A nanobody against a barstar family protein from Halomonas

The target is a barstar family protein from Halomonas, or possibly one domain of it.

Target sequence: MTSHSSSQALARFLADPAHGGVYRLTASRAEGFIEADGLDWHCLSVPHRWTRETLLDALAVSLAFPDYFGRNWDAAWDCLTELGWEAGRAQVILLPAAPADDTAMAIFLDLMREACDHWAVRGKTLAVLLVEEGSDARAEAEHISADSEVPAWLTALPHLPEVGLGEGD

Starting nanobody sequence: QVQLVESGGGLVQPGGSLRLSCAASGFTLRYNMMTWVRQAPGKGPEWIAVIIFFGIIFRTDSTKGRFTISRDNAKNTLYLQMTSLKPEDTALYYCAKVVNNRFLFQYRGPGTQVTVSS

Predicted complex (target, then binder):
């Protein structure tokens, strides 16, 4: 059993454009993304919290939007649908589940879902992975956790399927 | 204002150890992907290790487990613990905030020099 194959399992999963989409996962599952062949990853930078402004800025920096980018959701759509990606490489956007303006994050995630669908019908894979600090150590050992303030946009996100990452353990 | 300031470099004999620090201000390390990079004179930058948000670590094989990246979220400080140092580890070491897998650094510090000489 080798752990070096887990990053290639993600690349194989995302080689199918139908698997593009917006997913959540815990940090312990995100290991290995950096070394996978066939993937390009982009990390969205957040200063302290996600807002409309910091989400748009992070997209522009990480995806190299043009200098004339208008810094609104419609302009971001135009840029997201005109990205030039090398054929055969899935594009993976990573962002942390940091404190957020819930309305801005919901709009952002809807935009990204539409961008993933846009590329999927064109045979190219875009995936957006929202990474949670989750309970990597034994948090599950004692249950618990105060999730009473978990935002709806987070609970609505599907978890990244284990099938793509766990196949070949 | 974003700042990354490295410290802890110096002259050390082969086999020695050093701990480098990178104090960050203007953003929260916990939420971002960070790397230690070294650059020897006349050579391109070399990633040593990457820590992504929430503590996931990747490292290159070139240090063969001799170097350990870590962070202290309470102090917003990134560390590189180096052991079993060799002359080929001589370089300018800096921390950087990473945005993709093609060495696109959003911010980097000025670096701290590590010199390993017999």
């Amino acid at each position: 059993m080798t752990s070096h194959s887990s990053s290639q399992a993600l690349a194989r999963f995302l080689a199918d454009p139908a698997h593009g989409g917006v997913y959540r996962l815990t940090a312990s599952r995100a290991e290995g993304f950096i070394e996978a062949d066939g993937l390009d990853w982009h990390c969205l930078s957040v200063p302290h919290r996600w807002t409309r402004e910091t989400l748009l800025d992070a997209l522009a920096v990480s995806l190299a939007f043009p200098d004339y980018f208008g810094r609104n959701w419609d302009a971001a759509w135009d840029c997201l649908t005109e990205l030039g990606w090398e054929a055969g490489r899935a594009q993976v956007i990573l962002l942390p589940a940091a404190p957020a303006d819930d309305t801005a994050m919901a709009i952002f995630l809807d935009l990204m879902r539409e961008a993933c669908d846009h590329w999927a019908v064109r045979g190219k894979t875009l995936a957006v992975l929202l990474v949670e600090e989750g309970s990597d150590a034994r948090a599950e050992a004692e249950h618990i956790s105060a999730d009473s303030e978990v935002p709806a946009w987070l609970t609505a996100l599907p978890h990244l399927p284990e099938v793509g990452l766990g196949e070949g353990d | 204002q974003v700042q990354l300031v490295e410290s802890g470099g110096g002259l050390v004999q082969p086999g020695g150890s050093l701990r480098l620090s990178c104090a960050a201000s203007g953003f929260t390390l916990r939420y971002n992907m960070m790397t230690w990079v070294r650059q020897a004179p006349g050579k391109g930058p070399e990633w040593i290790a990457v820590i992504i948000f929430f503590g996931i670590i990747f490292r290159t094989d070139s240090t063969k487990g001799r170097f350990t990246i870590s962070r202290d979220n309470a102090k917003n400080t990134l560390y590189l613990q180096m052991t079993s140092l060799k002359p080929e580890d001589t370089a300018l070491y800096y921390c950087a905030k990473v945005v993709n897998n093609r060495f696109l650094f959003q911010y980097r510090g000025p670096g701290t020099q590590v010199t390993v000489s017999s």

The site on the target includes a nonpolar patch formed by Cys43, Leu94, Pro96 and Val131, a strand running through Asp40 and Trp41, and a largely helical stretch from Ala27 to Glu35. Residues are numbered sequentially along each chain, without an antibody numbering scheme. All structures and binding changes here are computed, not measured. Each design is made from, and compared with, the best one so far, called the parent.

The binder bearing T28S/F53H is predicted to stick to the target less well than the parent. In CDR2, Phe53 rests against the whole nonpolar patch, whereas histidine retains only target Pro96. In CDR1, serine loses the hydrogen bonds that Thr28 makes to target Pro47 and His48. A polar imidazole probably suits the patch poorly, although either replacement could contribute to the loss.

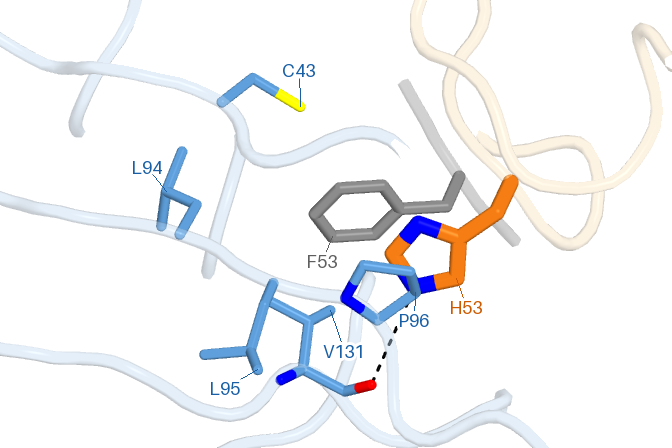
F53H beside target Cys43, Leu94, Pro96 and Val131, with the old side chain gray, the new one orange and target residues blue. Each close-up shows one of several predicted models, with close polar atoms joined by dashes; the text goes by what most predictions agree on, which may be fewer bonds.

The modelled effect of T28D/F53I/V98L/N100S on binding is about neutral, and the parent stays. Binder Asp28 also gives up the threonine's hydrogen bonds, but Ile53 keeps a nonpolar surface against target Cys43 and Pro96. In CDR3, Leu98 gains contact with target Trp41, while binder position 100 remains peripheral. Gains and losses may offset each other.

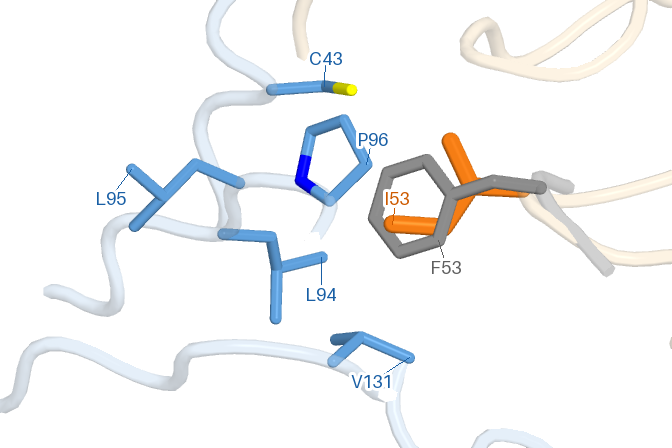
F53I beside target Cys43, Leu94, Pro96 and Val131.

With F54W/R59Y, the binder is expected to grip the target about as well as the parent, which is retained. Binder Trp54 covers the same target residues as phenylalanine (Ala27, Pro96 and Val131 through Glu133) and adds a hydrogen bond to the Val131 backbone. Binder position 59 loses a glancing contact with target Glu35, and some packing elsewhere slips. The site appears to have room for the larger ring.

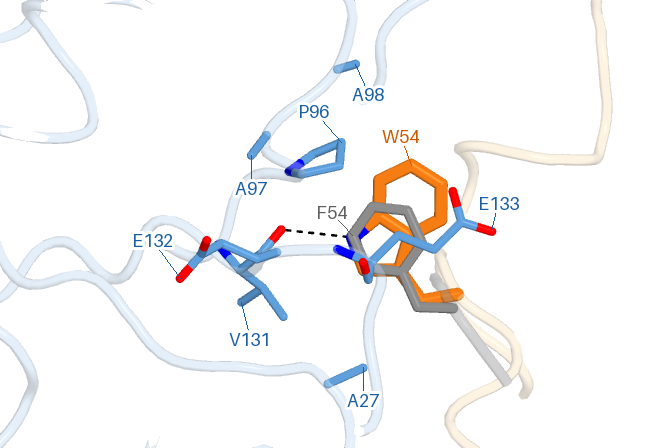
F54W beside target Ala27, Pro96, Val131 and Glu133.

Computationally, the binder carrying R30A/I56L binds comparably to the parent, and neither replacement is kept. Alanine removes the salt bridge from binder Arg30 to target Glu133, while leucine at binder position 56 exchanges contact with target Ala30 for Ile34. The salt bridge seems dispensable, as ion pairs often are when water competes for the charges.

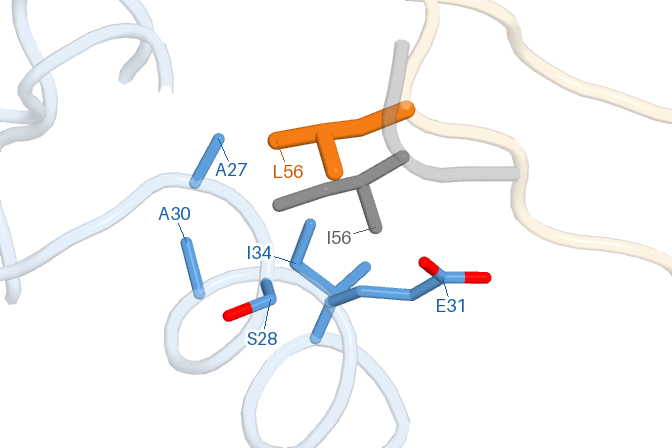
I56L beside target Ala27, Ala30, Glu31 and Ile34.

Predicted affinity following N100S/R102K turns out essentially unchanged, so the parent stands. Binder Arg102 pairs with target Asp40 and Glu86, whereas lysine pairs only with Asp40; both lie near the like charge of target Arg89. Binder Ser100, like the asparagine, merely brushes target Trp41 and His42. One salt bridge may be enough here.

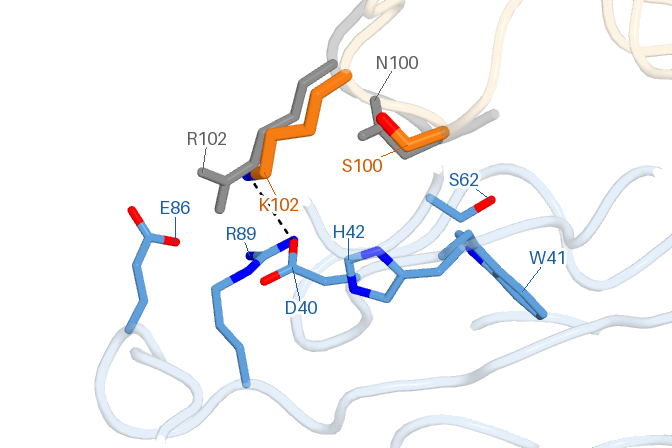
R102K and N100S beside target Asp40, Trp41, His42, Glu86 and Arg89.

The pair F54T/F58Y sharply lowers computed affinity. Of the broad surface covered by binder Phe54, threonine reaches only target Ala27. Binder Tyr58 keeps contact with target Ile34 and adds hydrogen bonds to the target backbone at Gly32 and Phe33. In this setting, those bonds apparently cannot repay the packing lost with the ring.

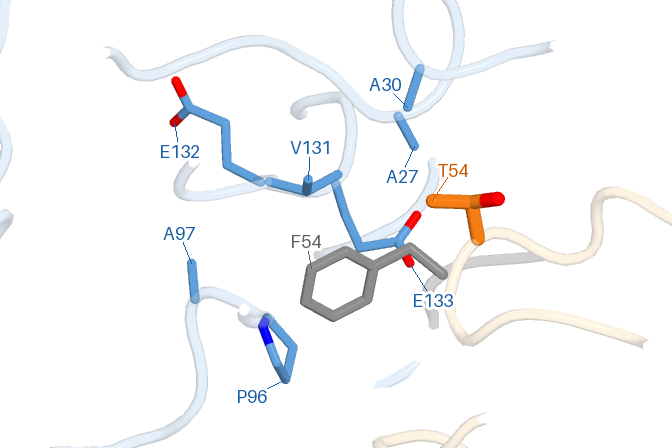
F54T beside target Ala27, Pro96, Val131 and Glu133.

The design bearing F54Y/V98A is predicted to stick better than the parent and takes its place. Binder Tyr54 touches the same target residues as phenylalanine, and binder position 98 has no lasting contact before or after. Elsewhere, binder Asn101 gains a hydrogen bond to the backbone of target Trp41, while several CDR1 contacts disappear, including the Arg30 salt bridge. The contacts do not clearly explain the gain.

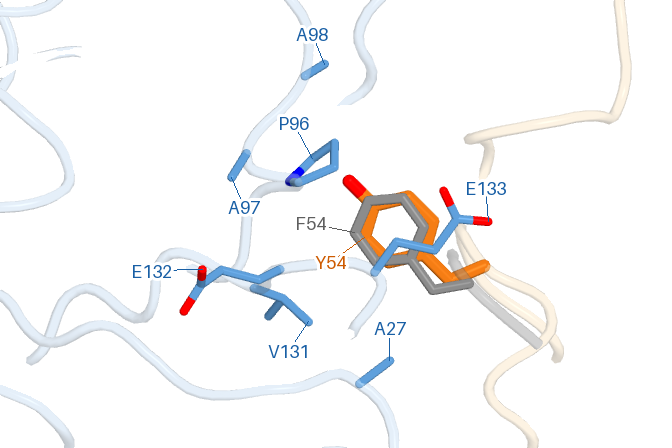
F54Y beside target Ala27, Pro96, Val131 and Glu133.

The computed effect of Y31S/Y54N/R59K/R102V is strongly detrimental. No reliable complex emerges, so only the parent's contacts offer clues. There, binder Tyr31 lies against target Val46, binder Tyr54 covers the surface around target Val131, and binder Arg102 pairs with target Asp40 and Glu86. Removing two rings and a charge together plausibly strips away too much support.

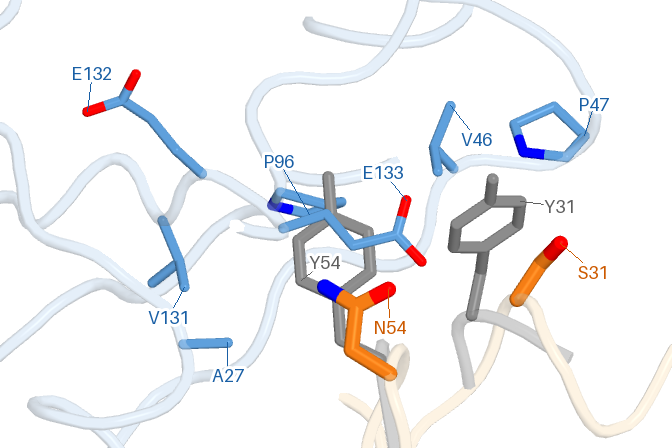
Y54N and Y31S, with the variant laid onto the parent's pose, beside target Ala27, Val46, Pro96 and Val131.

With Y54T/F58Y, the binder is expected to grip the target less well than the parent. Its position on the target shifts, and binder Thr54 touches only target Glu133. Binder Tyr58 extends from target Ile34 to Glu35, but again this seems too little compensation for the ring lost at position 54.

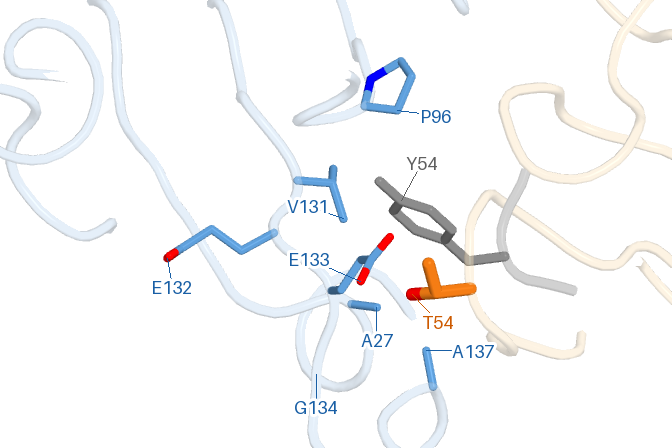
Y54T beside target Ala27, Pro96, Val131 and Glu133.

Computationally, the binder carrying F53H/I56F compares very unfavorably with the parent. The complex rearranges, with binder His53 leaving the nonpolar patch and only grazing target Ala97 and Ala98. Binder Phe56 keeps target Glu31 but loses Ala27 and Ala30, and the binder's Tyr54 also loses packing. Histidine again appears ill suited to the patch, though the added bulk at position 56 may share the blame.

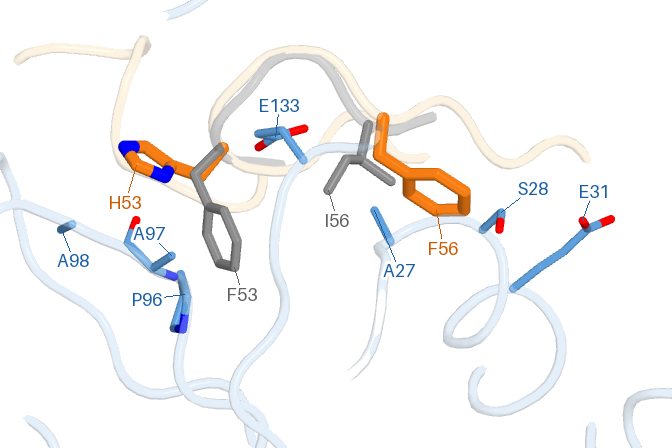
F53H and I56F, with the parent laid onto the new pose, beside target Ala27, Glu31, Pro96 and Ala97.

Predicted affinity following N32T/I52Q/I56V/N101T turns out far lower, and the binder cannot be placed with confidence. In the parent, Asn32 hydrogen bonds to target Ser45, binder Ile52 meets target Cys43, and binder Asn101 bonds to the target backbone at Leu39 and Trp41. Shorter, branched threonines may miss those partners, and glutamine makes a nonpolar contact polar, but no single cause can be separated out.

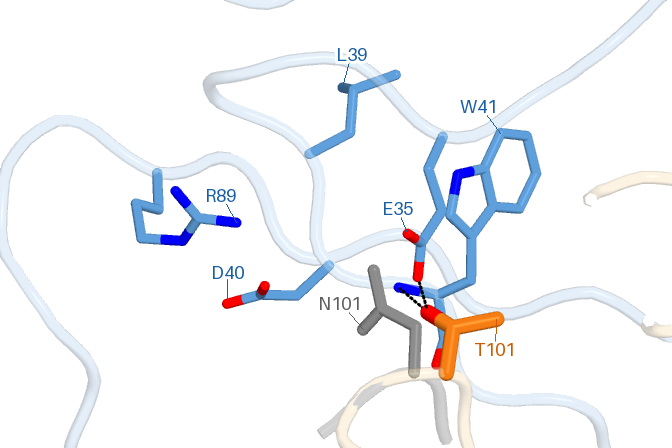
N101T beside target Leu39, Asp40 and Trp41.

The combination M33F/Y54T/G55S/F58Y raises computed affinity and becomes the parent. In a shifted arrangement, binder Phe33 covers target Cys43, Leu94, Pro96 and Val131, where methionine reached only Cys43. Binder Ser55, unlike glycine, touches target Ala27 and bonds to the backbone of target Ser28. Binder Thr54 has no stable contact, and Tyr58 lies against target Ile34 and Glu35. Since Y54T/F58Y alone does worse in the same parent, M33F/G55S together account for the reversal, perhaps by taking over surface that the ring at position 54 covered.

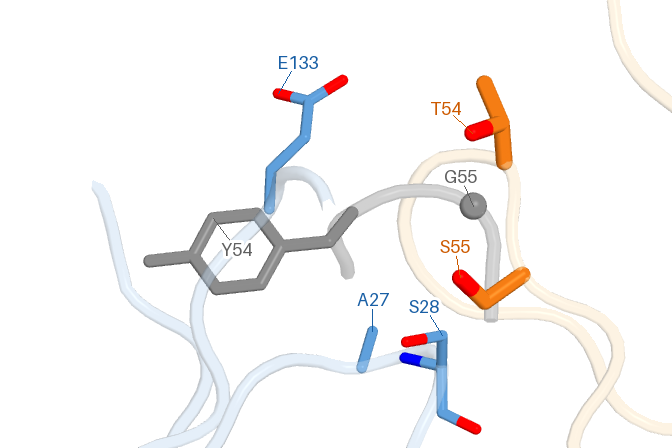
Y54T and G55S, with the previous parent laid onto the new pose, beside target Ala27, Ser28 and Glu133.

The binder bearing G26A/F53V/I57T/R102Y is predicted to stick far less well than this parent. Binder Ile57 lies against target Ala30 and Ile34 and makes a backbone hydrogen bond with target Gly32; threonine loses these contacts. Binder Tyr102 offers target Asp40 a hydrogen bond in place of a salt bridge. These losses seem the likelier causes, since binder Val53 still meets target Val131 and binder position 26 stays marginal.

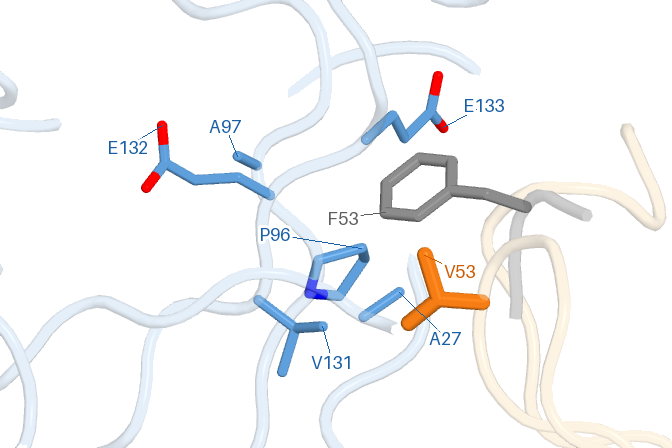
F53V beside target Ala27, Pro96, Val131 and Glu133.

The modelled effect of F33M/F53A is about neutral, and the parent is retained. Binder Met33 touches target Trp41 and Cys43 but leaves the rest of the patch, and binder Ala53 keeps only target Glu133. Binder Ile52 gains contact with target Val131, yet the contacts hardly explain why losing two rings costs so little. Neither phenylalanine appears indispensable in this parent.

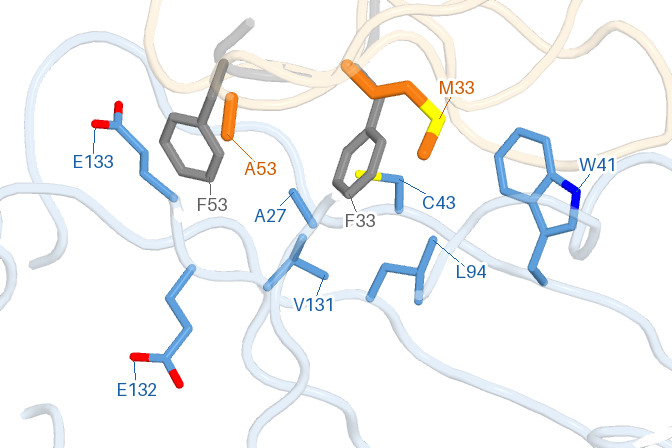
F33M and F53A beside target Trp41, Cys43, Leu94, Val131 and Glu133.

With N100S/N101K, the binder is expected to grip the target better, and both replacements are carried forward. Binder Lys101 preserves the asparagine's bonds to the target backbone at Leu39 and Trp41, loses one to target Asp40, and reaches the backbone of target Ala36. Its long, charged side chain may suit these carbonyl oxygens despite nearby target Arg89. Binder Ser100 remains peripheral, making lysine the likelier contributor, although it is not tested alone.

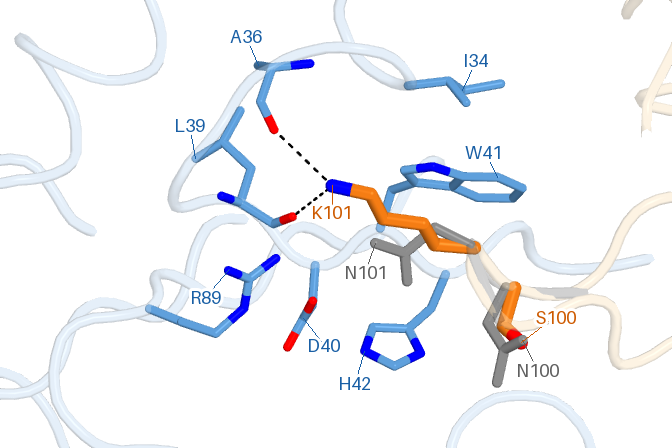
N101K and N100S beside target Ala36, Leu39, Asp40, Trp41 and Arg89.

Computationally, the binder carrying I52Y/I56Y/Y58L/R102E binds less favorably than the parent. Binder Tyr52 adds packing and hydrogen bonds to the target backbone at Ala97 and Val131, but its neighbor Phe53 loses contact with those same residues. Contacts at binder positions 56 and 58 change little. Binder Glu102 gives up the salt bridge to target Asp40, and this charge reversal may help outweigh the new bonds.

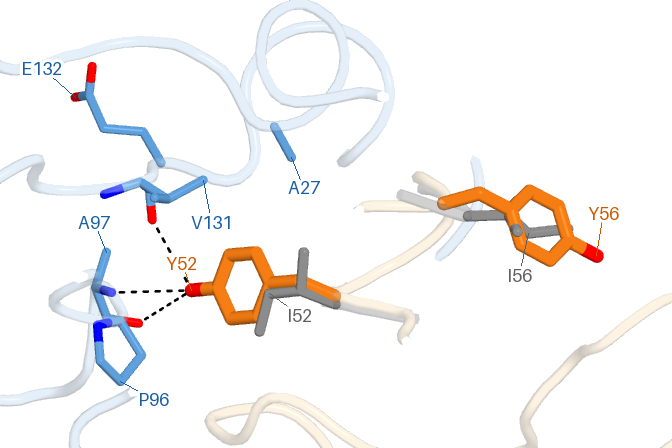
I52Y and I56Y beside target Ala27, Pro96, Ala97 and Val131.

The best design overall is therefore the one produced by N100S/N101K. It differs from the start by M33F/F54T/G55S/F58Y/V98A/N100S/K101 changes, the last being N101K, and is predicted to bind far better, with a confidently modelled interface.

Final nanobody sequence: QVQLVESGGGLVQPGGSLRLSCAASGFTLRYNFMTWVRQAPGKGPEWIAVIIFTSIIYRTDSTKGRFTISRDNAKNTLYLQMTSLKPEDTALYYCAKAVSKRFLFQYRGPGTQVTVSS

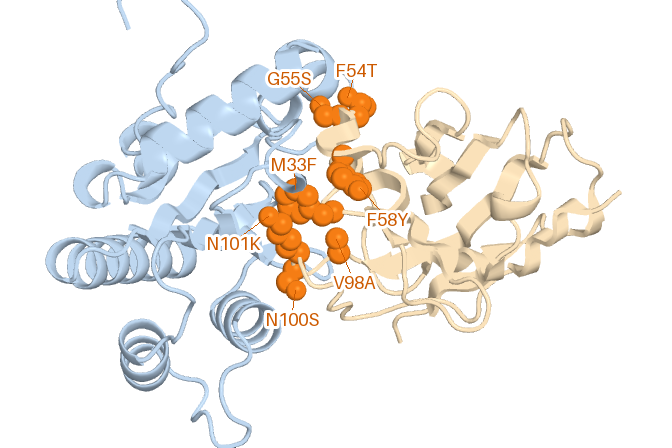
The final complex, with the target pale blue, the binder pale orange and side chains that differ from the start as orange spheres.

The predictions favor a binder that lays nonpolar side chains over target Cys43, Pro96 and Val131. In the starting arrangement, this means phenylalanine or isoleucine at binder position 53 and an aromatic ring at 54. In the shifted one, binder Phe33, Ile52 and Phe53 share the surface, with some freedom of size, while Ser55 bonds to the target backbone and binder Ile57 and Tyr58 cover target Ile34. Along the target strand, the favored CDR3 makes backbone hydrogen bonds from positions 99 and 101, with lysine at 101 and a positive side chain at 102 facing target Asp40. The predictions disfavor designs with histidine at binder position 53, a small polar residue at 54 without compensation nearby, threonine at 57, or no positive charge at 102, though each of these cautions rests on replacements made in combination.